# A minibinder against a pentacotripeptide-repeat region from opium poppy

The target is the pentacotripeptide-repeat region of a PRORP domain-containing protein from Papaver somniferum, and may represent just one domain of the full protein. The site lies toward its C-terminal end, on a surface of helices and a connecting loop.

Target sequence: MLKWNCTPDVVSYNAIIDIICKGGLLDQALYLFSGMLRDLNVVPDVVAYNILIKEFGNLGRIKEANKLFDEMHDEMMDLGISPNTVTFKLLIDSHYKDGMAEDAWGLFELIDKIKISPDQFIYDSMMNGVCSEGYLEEAVKLFMSMVDRGLGPYEFSYNILIDGYCKIHKSG

Starting binder sequence: SKSDEKLLELLAKFYDAFLEYVAELAEAEDEEDDDDDDDDDEDEESYEEKPEQRKRFRERLREAMEEYNQ

In silico complex, binder last:
């Protein structure tokens, strides 16, 4: 029996999982998540998955993050849960942080196949990633593609290009 | 290097285009009257992005890219 007088709803589970993750207590967050999955009165949503994917990404545990994504994607039809732009941003960021640029590009290309429209944050993540790899021209092409899709222009996205240029041209 | 100079010029032109776009949006919002009731305020169009300003912005970016690729 949990500490409260009634079974938590999905919003309560997500809030508690998030607080526990922010406290650095991943094993306890996973325990609670497993309990939520077994709770017949609660249907998990994308938020619980994203909280854990973010935490695994922060810890560099990319294989576990990918496993959660695969679970969510495999369960789309049965649970009505699908990855969203936050899911892809979290995965793209963590893959670039871990040096997995080809996999990050694969995630970016997958977005269109599952009928998600990339937003500013997806493009910013990809632009930061390619800039960190030293490919500023690819970041410029991503900026143009973002504008061609009707997004922006955003000053934050332009600043990504400037920061990328400064890092490449640091000898001056 | 010359390639670094071309890239810097491209980024500068992108920034200039961005600033012109923002200024053109600000002018369009002022022409829609802050609270001016002297003119007939018959079309309360949203201040949502104007297609003409975005089209000019995209053209400036495209032209900069064409010059860069030469």
């Amino acid at each position: 029996m949990l500490k409260w007088n009634c079974t938590p709803d999905v919003v309560s589970y997500n809030a508690i999982i998030d607080i526990i993750c922010k406290g650095g207590l991943l094993d306890q967050a996973l325990y609670l998540f497993s309990g939520m999955l077994r709770d017949l009165n609660v249907v998990p949503d994308v938020v619980a998955y994203n909280i854990l994917i973010k935490e695994f990404g922060n810890l560099g545990r990319i294989k576990e993050a990918n496993k959660l994504f695969d679970e969510m994607h495999d369960e789309m039809m049965d649970l009505g849960i699908s990855p969203n732009t936050v899911t892809f941003k979290l995965l793209i960021d963590s893959h670039y942080k871990d040096g997995m640029a080809e996999d990050a590009w694969g995630l970016f290309e997958l977005i269109d196949k599952i009928k998600i429209s990339p937003d500013q944050f997806i493009y910013d993540s990809m632009m930061n990633g390619v800039c960190s790899e030293g490919y500023l021209e690819e970041a410029v092409k991503l900026f143009m593609s973002m504008v061609d899709r009707g997004l922006g222009p955003y000053e934050f996205s332009y600043n990504i290009l400037i920061d990328g240029y400064c890092k490449i041209h640091k000898s001056g | 290097s010359k390639s670094d100079e071309k890239l810097l010029e491209l980024l500068a032109k992108f920034y200039d285009a961005f600033l012109e776009y923002v200024a053109e949006l600000a002018e369009a919002e002022d022409e829609e009257d802050d609270d001016d009731d002297d003119d007939d305020d018959e079309d309360e169009e949203s201040y949502e992005e104007k297609p003409e300003q975005r089209k000019r912005f995209r053209e400036r970016l495209r032209e900069a890219m064409e010059e860069y690729n030469q």

All structures and binding effects described here are computational predictions, not measurements. The binder has 70 residues, so every residue numbered above 100 belongs to the target. Each trial edits the incumbent, meaning the best design so far. The first incumbent is the starting binder, which cannot be placed on the target with confidence.

## Positions along the two binder helices

Trial 1 changes Y to D at position 21, in helix 1, and is expected to weaken the complex with the target. Neither version docks convincingly, so contacts cannot explain the loss on replacing an aromatic ring with a small acid. The starting binder remains the incumbent.

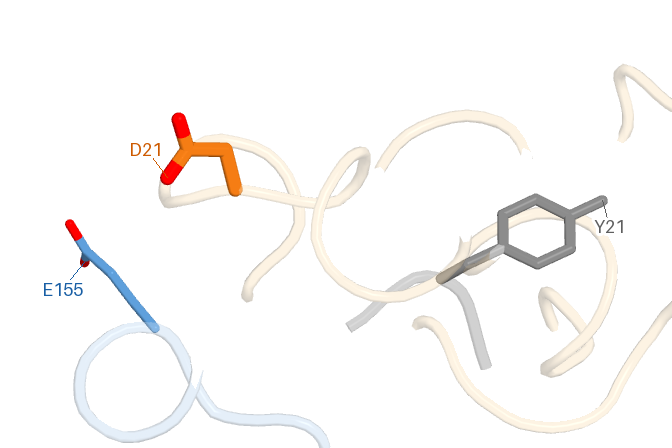
Y to D at position 21 near target E155, with the old binder overlaid on the new pose, the old side chain gray, the new one orange and target residues blue. These views use one predicted model apiece and draw its polar contacts as dashes; the discussion ignores those that don't recur across predictions.

Trial 2 changes R to Y at position 54, in helix 2, and the variant is predicted to bind far better. The arginine design has no dependable placement, but the tyrosine settles against target V147, G150, G152 and P153 and hydrogen bonds to the backbone of V147 and L151. Glycines leave a loop's backbone accessible, which probably suits a flat ring bearing a polar group. This variant becomes the incumbent.

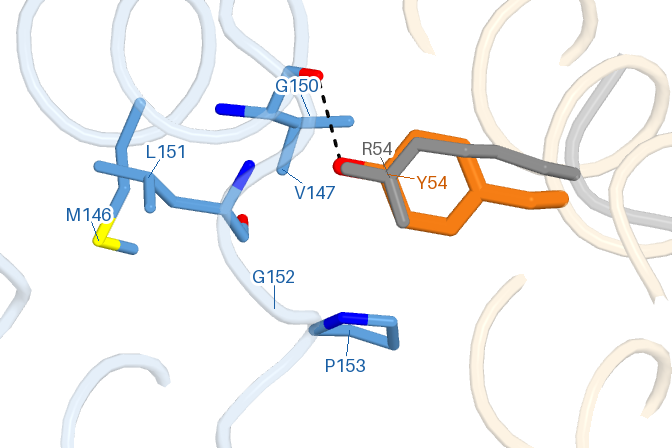
R to Y at position 54, with target V147 and the G150 to P153 stretch.

Trial 3 tries L to M at position 7, in helix 1; binding rises, per the model. Leucine reaches only target L136, whereas methionine also meets E137, V140 and Y165. Its longer, unbranched chain seems able to extend across this largely nonpolar patch. The edit is carried forward.

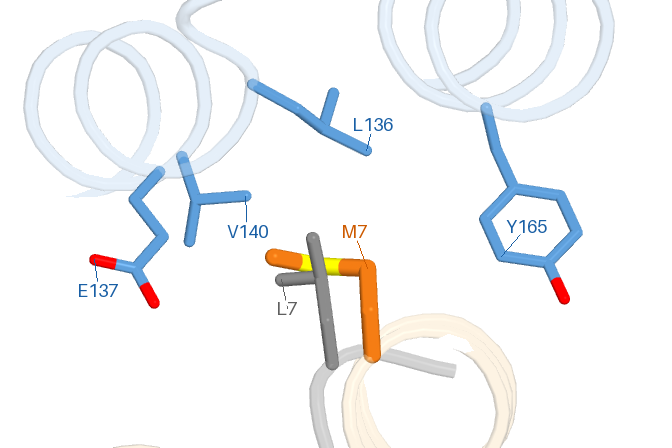
L to M at position 7, with target L136, E137, V140 and Y165.

## The target surface around V147 and Y158

Trial 4 combines F to Y at position 57 with M to V at position 65, both in helix 2, and predicted affinity falls sharply. Binder F57 rests on target V147 and P153, but the tyrosine only grazes Y158. Binder M65 covers target V140 and M144, while the shorter valine finds no lasting contact. Binder Y54 also loses its packing against V147. An added hydroxyl in a nonpolar spot and a shortened side chain could each be costly, and this trial cannot separate them. Both edits are dropped.

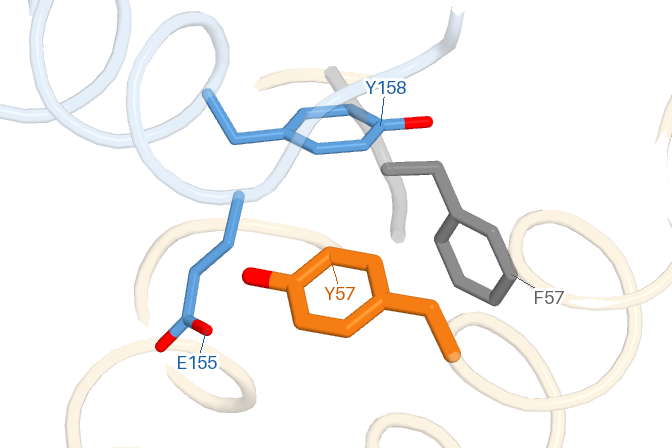
F to Y at position 57, with target E155 and Y158 and the old binder overlaid on the new pose.

Trial 5 puts A to L at position 12 into helix 1, and the target is expected to find the binder an essentially unchanged partner. Both side chains merely brush target Y158, so the extra bulk apparently has little to engage. The incumbent keeps its alanine.

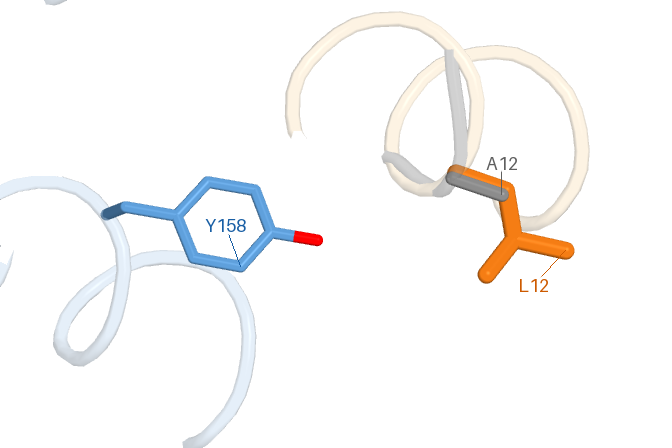
A to L at position 12, with target Y158.

Trial 6 changes F to A at position 57 and is expected to weaken the complex greatly. The ring that covers target V147 and P153 shrinks to a methyl group, and the binder can no longer be positioned reliably. This suggests that F57 is an anchor for the whole interface, and it stays.

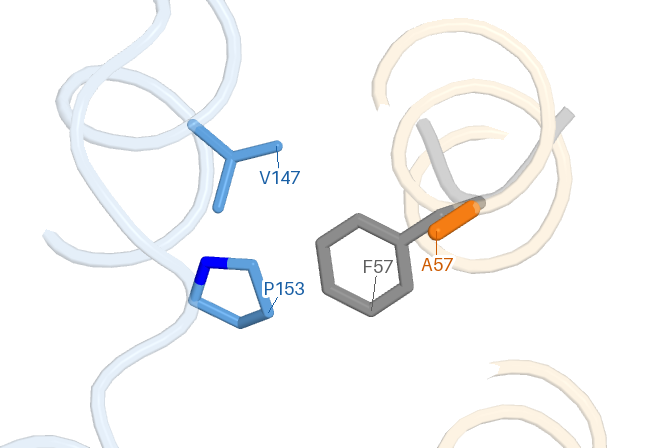
F to A at position 57, with target V147 and P153 and the variant overlaid on the earlier design's pose.

Trial 7 pairs Y to H at position 54 with R to H at position 62, both in helix 2, and the variant probably binds better, going by the prediction. Binder H54 keeps contact with target V147 and G150 and hydrogen bonds to the backbone of L151 and G152, where tyrosine bonds to V147 and L151. At position 62, arginine's salt bridge to target D148 gives way to a hydrogen bond with the same residue, plus packing against M144. Histidine offers both a flat face and polar nitrogens, which may suit these mixed surfaces, though neither edit can be credited alone. Both enter the incumbent.

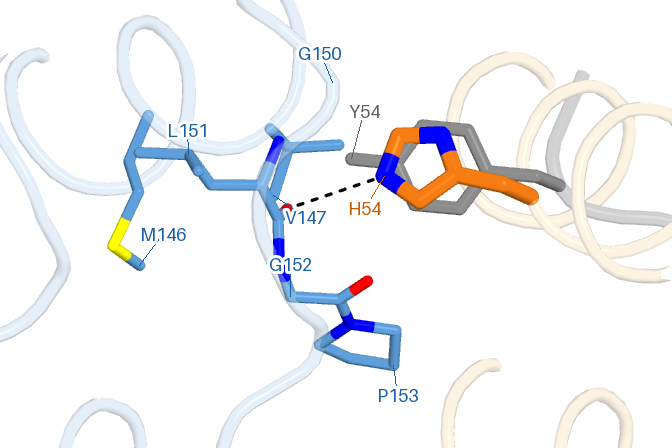
Y to H at position 54, with target V147, G150, L151, G152 and P153.

Trial 8 tries L to M at position 61 together with Y to L at position 68, again in helix 2; modelled binding drops. Binder L61 touches target F143, M144 and V147, and methionine keeps only the first two. Binder Y68 lies against target E137 and hydrogen bonds to it, whereas leucine has no hydroxyl to offer and makes no persistent contact. Either loss could explain the result, and neither edit is kept.

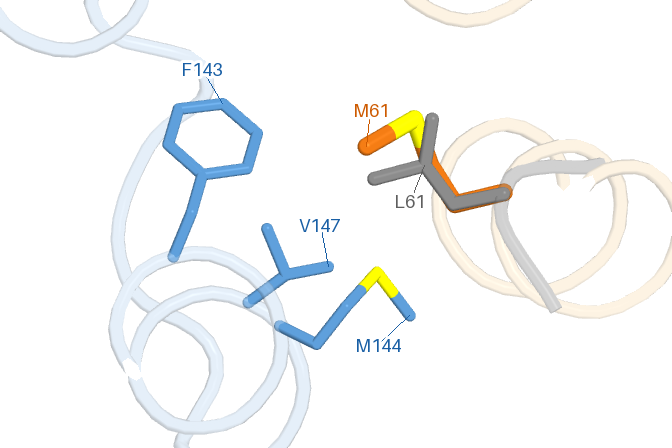
L to M at position 61, with target F143, M144 and V147.

Trial 9 changes M to L at position 65, and predicted affinity stays about the same. Methionine sits against target V140 and M144, while leucine only skims them. Close packing here therefore seems dispensable, at least with a nonpolar residue of similar size. The incumbent retains M65.

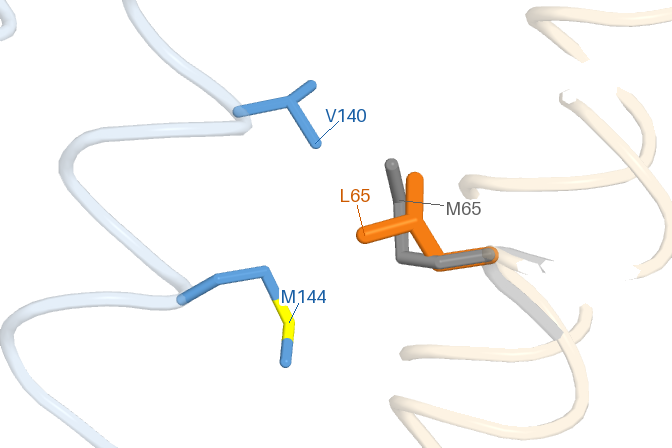
M to L at position 65, with target V140 and M144.

## Helix 1 and target Y165

Trial 10 introduces M to Y at position 7, and the target is predicted to find this binder a looser partner. Tyrosine keeps methionine's contacts with target L136, V140 and Y165 but misses E137. Binder L10 gains a contact with V140, yet L11 loses its packing against Y165 and the backbone of D4 loses its hydrogen bond to that residue. The rigid ring may nudge the helix out of its seat, where flexible methionine can adapt. M7 stays.

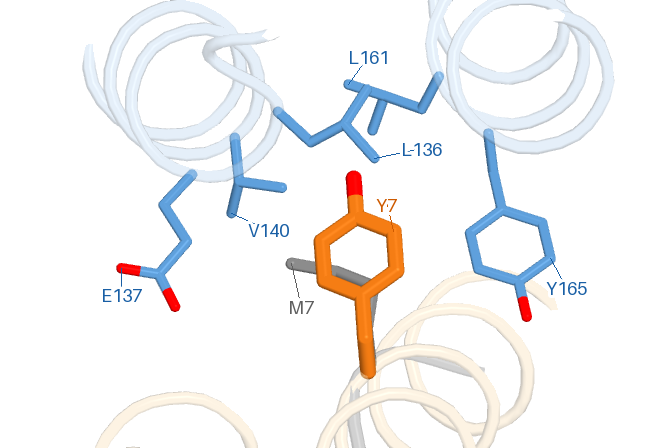
M to Y at position 7, with target L136, E137, V140, L161 and Y165.

Trial 11 changes L to M at position 11 and is expected to weaken the complex. Both side chains contact target L161, I162 and Y165. With methionine, however, two hydrogen bonds from the binder's backbone disappear: position 11 to target Y158, and D4 to Y165. Leucine's compact shape may hold the helix where those bonds can form. The edit is dropped.

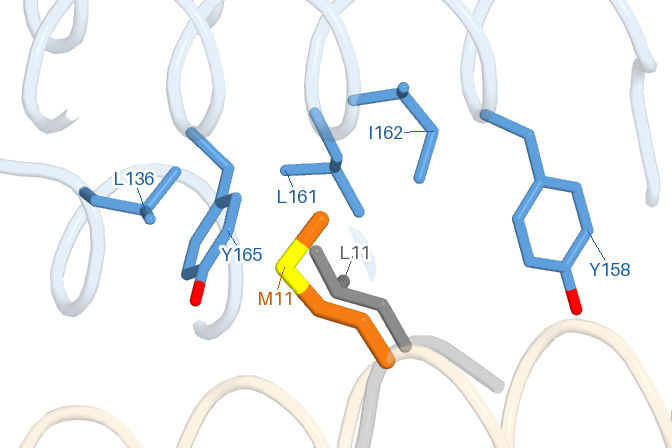
L to M at position 11, with target L136, Y158, L161, I162 and Y165.

## Position 57 and the target loop

Trial 12 changes F to I at position 57, and the variant is predicted to bind far worse. Isoleucine gives up phenylalanine's hold on target V147 and P153 and makes only a glancing contact with Y158. The binder shifts, and H54 loses its hydrogen bond to the backbone of target L151. Nonpolar character is evidently not enough, and a side chain that branches so near the backbone may fit poorly here. The incumbent stands.

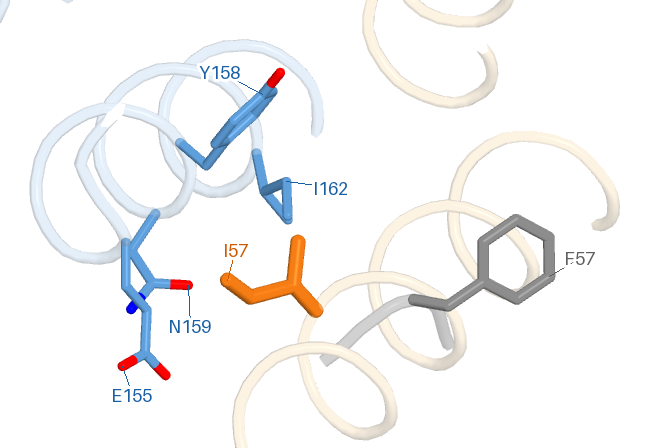
F to I at position 57, with target E155, Y158, N159 and I162 and the old binder overlaid on the new pose.

Trial 13 tries F to L at position 57; computed binding drops, though less steeply than with isoleucine or alanine. Leucine still reaches target V147 and P153, but binder H54 loses its bond to the L151 backbone and binder L61 loses contact with F143. Leucine seems to fill part of the ring's space without supporting its neighbours as well. F57 is kept.

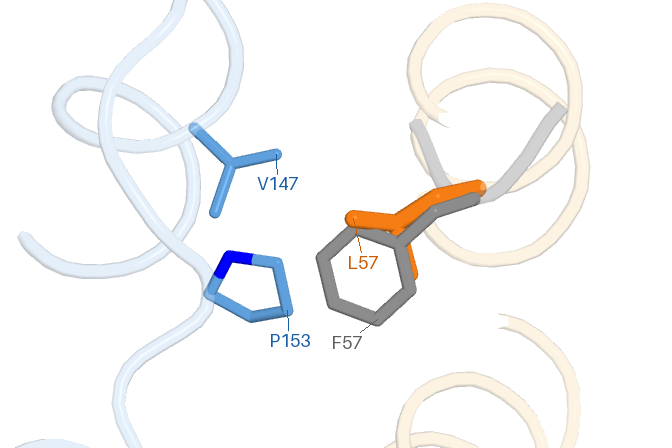
F to L at position 57, with target V147 and P153.

## The binding face of helix 1

Trial 14 combines L to F at position 8 with L to D at position 11, and predicted affinity goes down steeply. In the incumbent, both leucines contact target Y165, and L11 also meets L161 and I162 while its backbone bonds to Y158. The variant has no trustworthy docking position. Placing a charge against that nonpolar patch is a plausible cause, but the larger ring at position 8 may contribute too. Neither edit is kept.

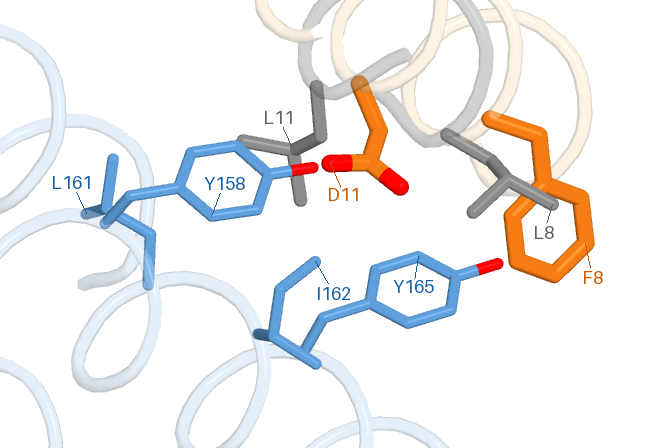
L to D at position 11 and L to F at position 8, with target Y158, L161, I162 and Y165 and the variant overlaid on the earlier design's pose.

Trial 15 puts D to E at position 4 into the binder, and the target is expected to find it much the same partner. The backbone hydrogen bond to target Y165 and the contact with H169 both persist. Glutamate loses aspartate's hydrogen bond to H169 but adds packing against Y165, and the two effects may cancel. D4 remains.

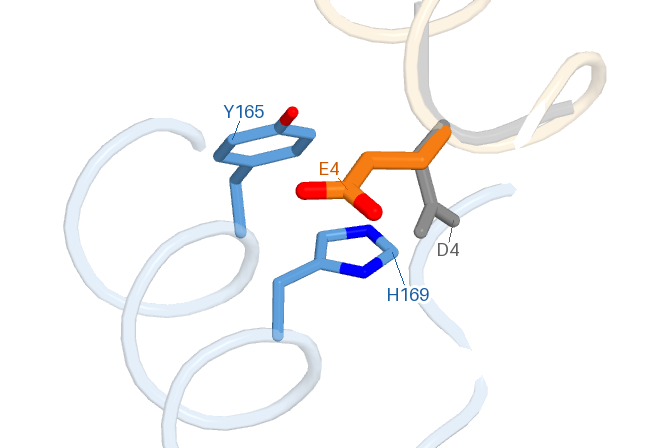
D to E at position 4, with target Y165 and H169.

Trial 16 changes F to L at position 14 and is expected to weaken the complex. Phenylalanine spans target V140, F143, M144 and Y158, while leucine reaches only F143 and Y158. Binder M65 also loses contact with V140. The broad ring probably fills space that leucine leaves open, and the edit is dropped.

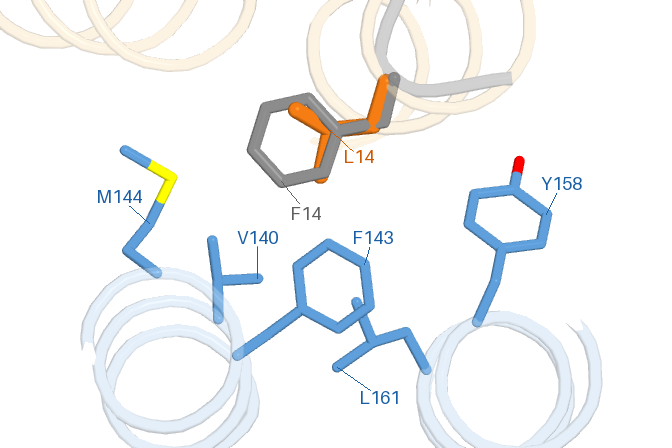
F to L at position 14, with target V140, F143, M144, Y158 and L161.

## The complete interface

The best design overall is the incumbent from trial 7. Relative to the start, it carries L to M at position 7, R to H at position 54 (by way of Y) and R to H at position 62. It is predicted to bind far better than the starting binder, with a confidently modelled interface.

Final binder sequence: SKSDEKMLELLAKFYDAFLEYVAELAEAEDEEDDDDDDDDDEDEESYEEKPEQHKRFRERLHEAMEEYNQ

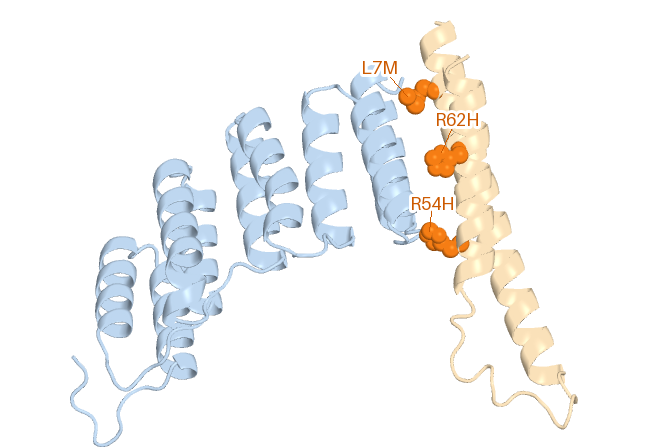
The whole final complex, with the target pale blue, the binder pale orange and the side chains that differ from the start as orange spheres.

## What this target wants from a binder

The predictions favor two helices laid across a mostly nonpolar surface, with hydrogen bonds around its edges. On helix 2, they favor phenylalanine at position 57, against target V147 and P153, and a ring at position 54 that can bond to the target's loop backbone. Histidines at 54 and 62 do best as a pair, with H62 meeting target M144 and D148. Binder L61 over the target's nonpolar centre and Y68 beside E137 are worth keeping, although they are only tested together.

On helix 1, the predictions favor flexible methionine at position 7, leucine at 11 against target L161, I162 and Y165, and phenylalanine at 14 across V140, F143, M144 and Y158. Binder L8, Y15, F18, Y21 and R58 add further contacts. There is some freedom at position 4 (D or E), position 12 (A or L) and position 65 (M or L).

The predictions argue against smaller aliphatic replacements for F14 or F57, tyrosine at 7, methionine at 11 and aspartate at 21. Aspartate at 11 and tyrosine at 57 are also suspect, though each appears only alongside another edit. Retaining a residue's own packing is not sufficient, since several edits that largely do so still lose hydrogen bonds elsewhere and lower predicted affinity.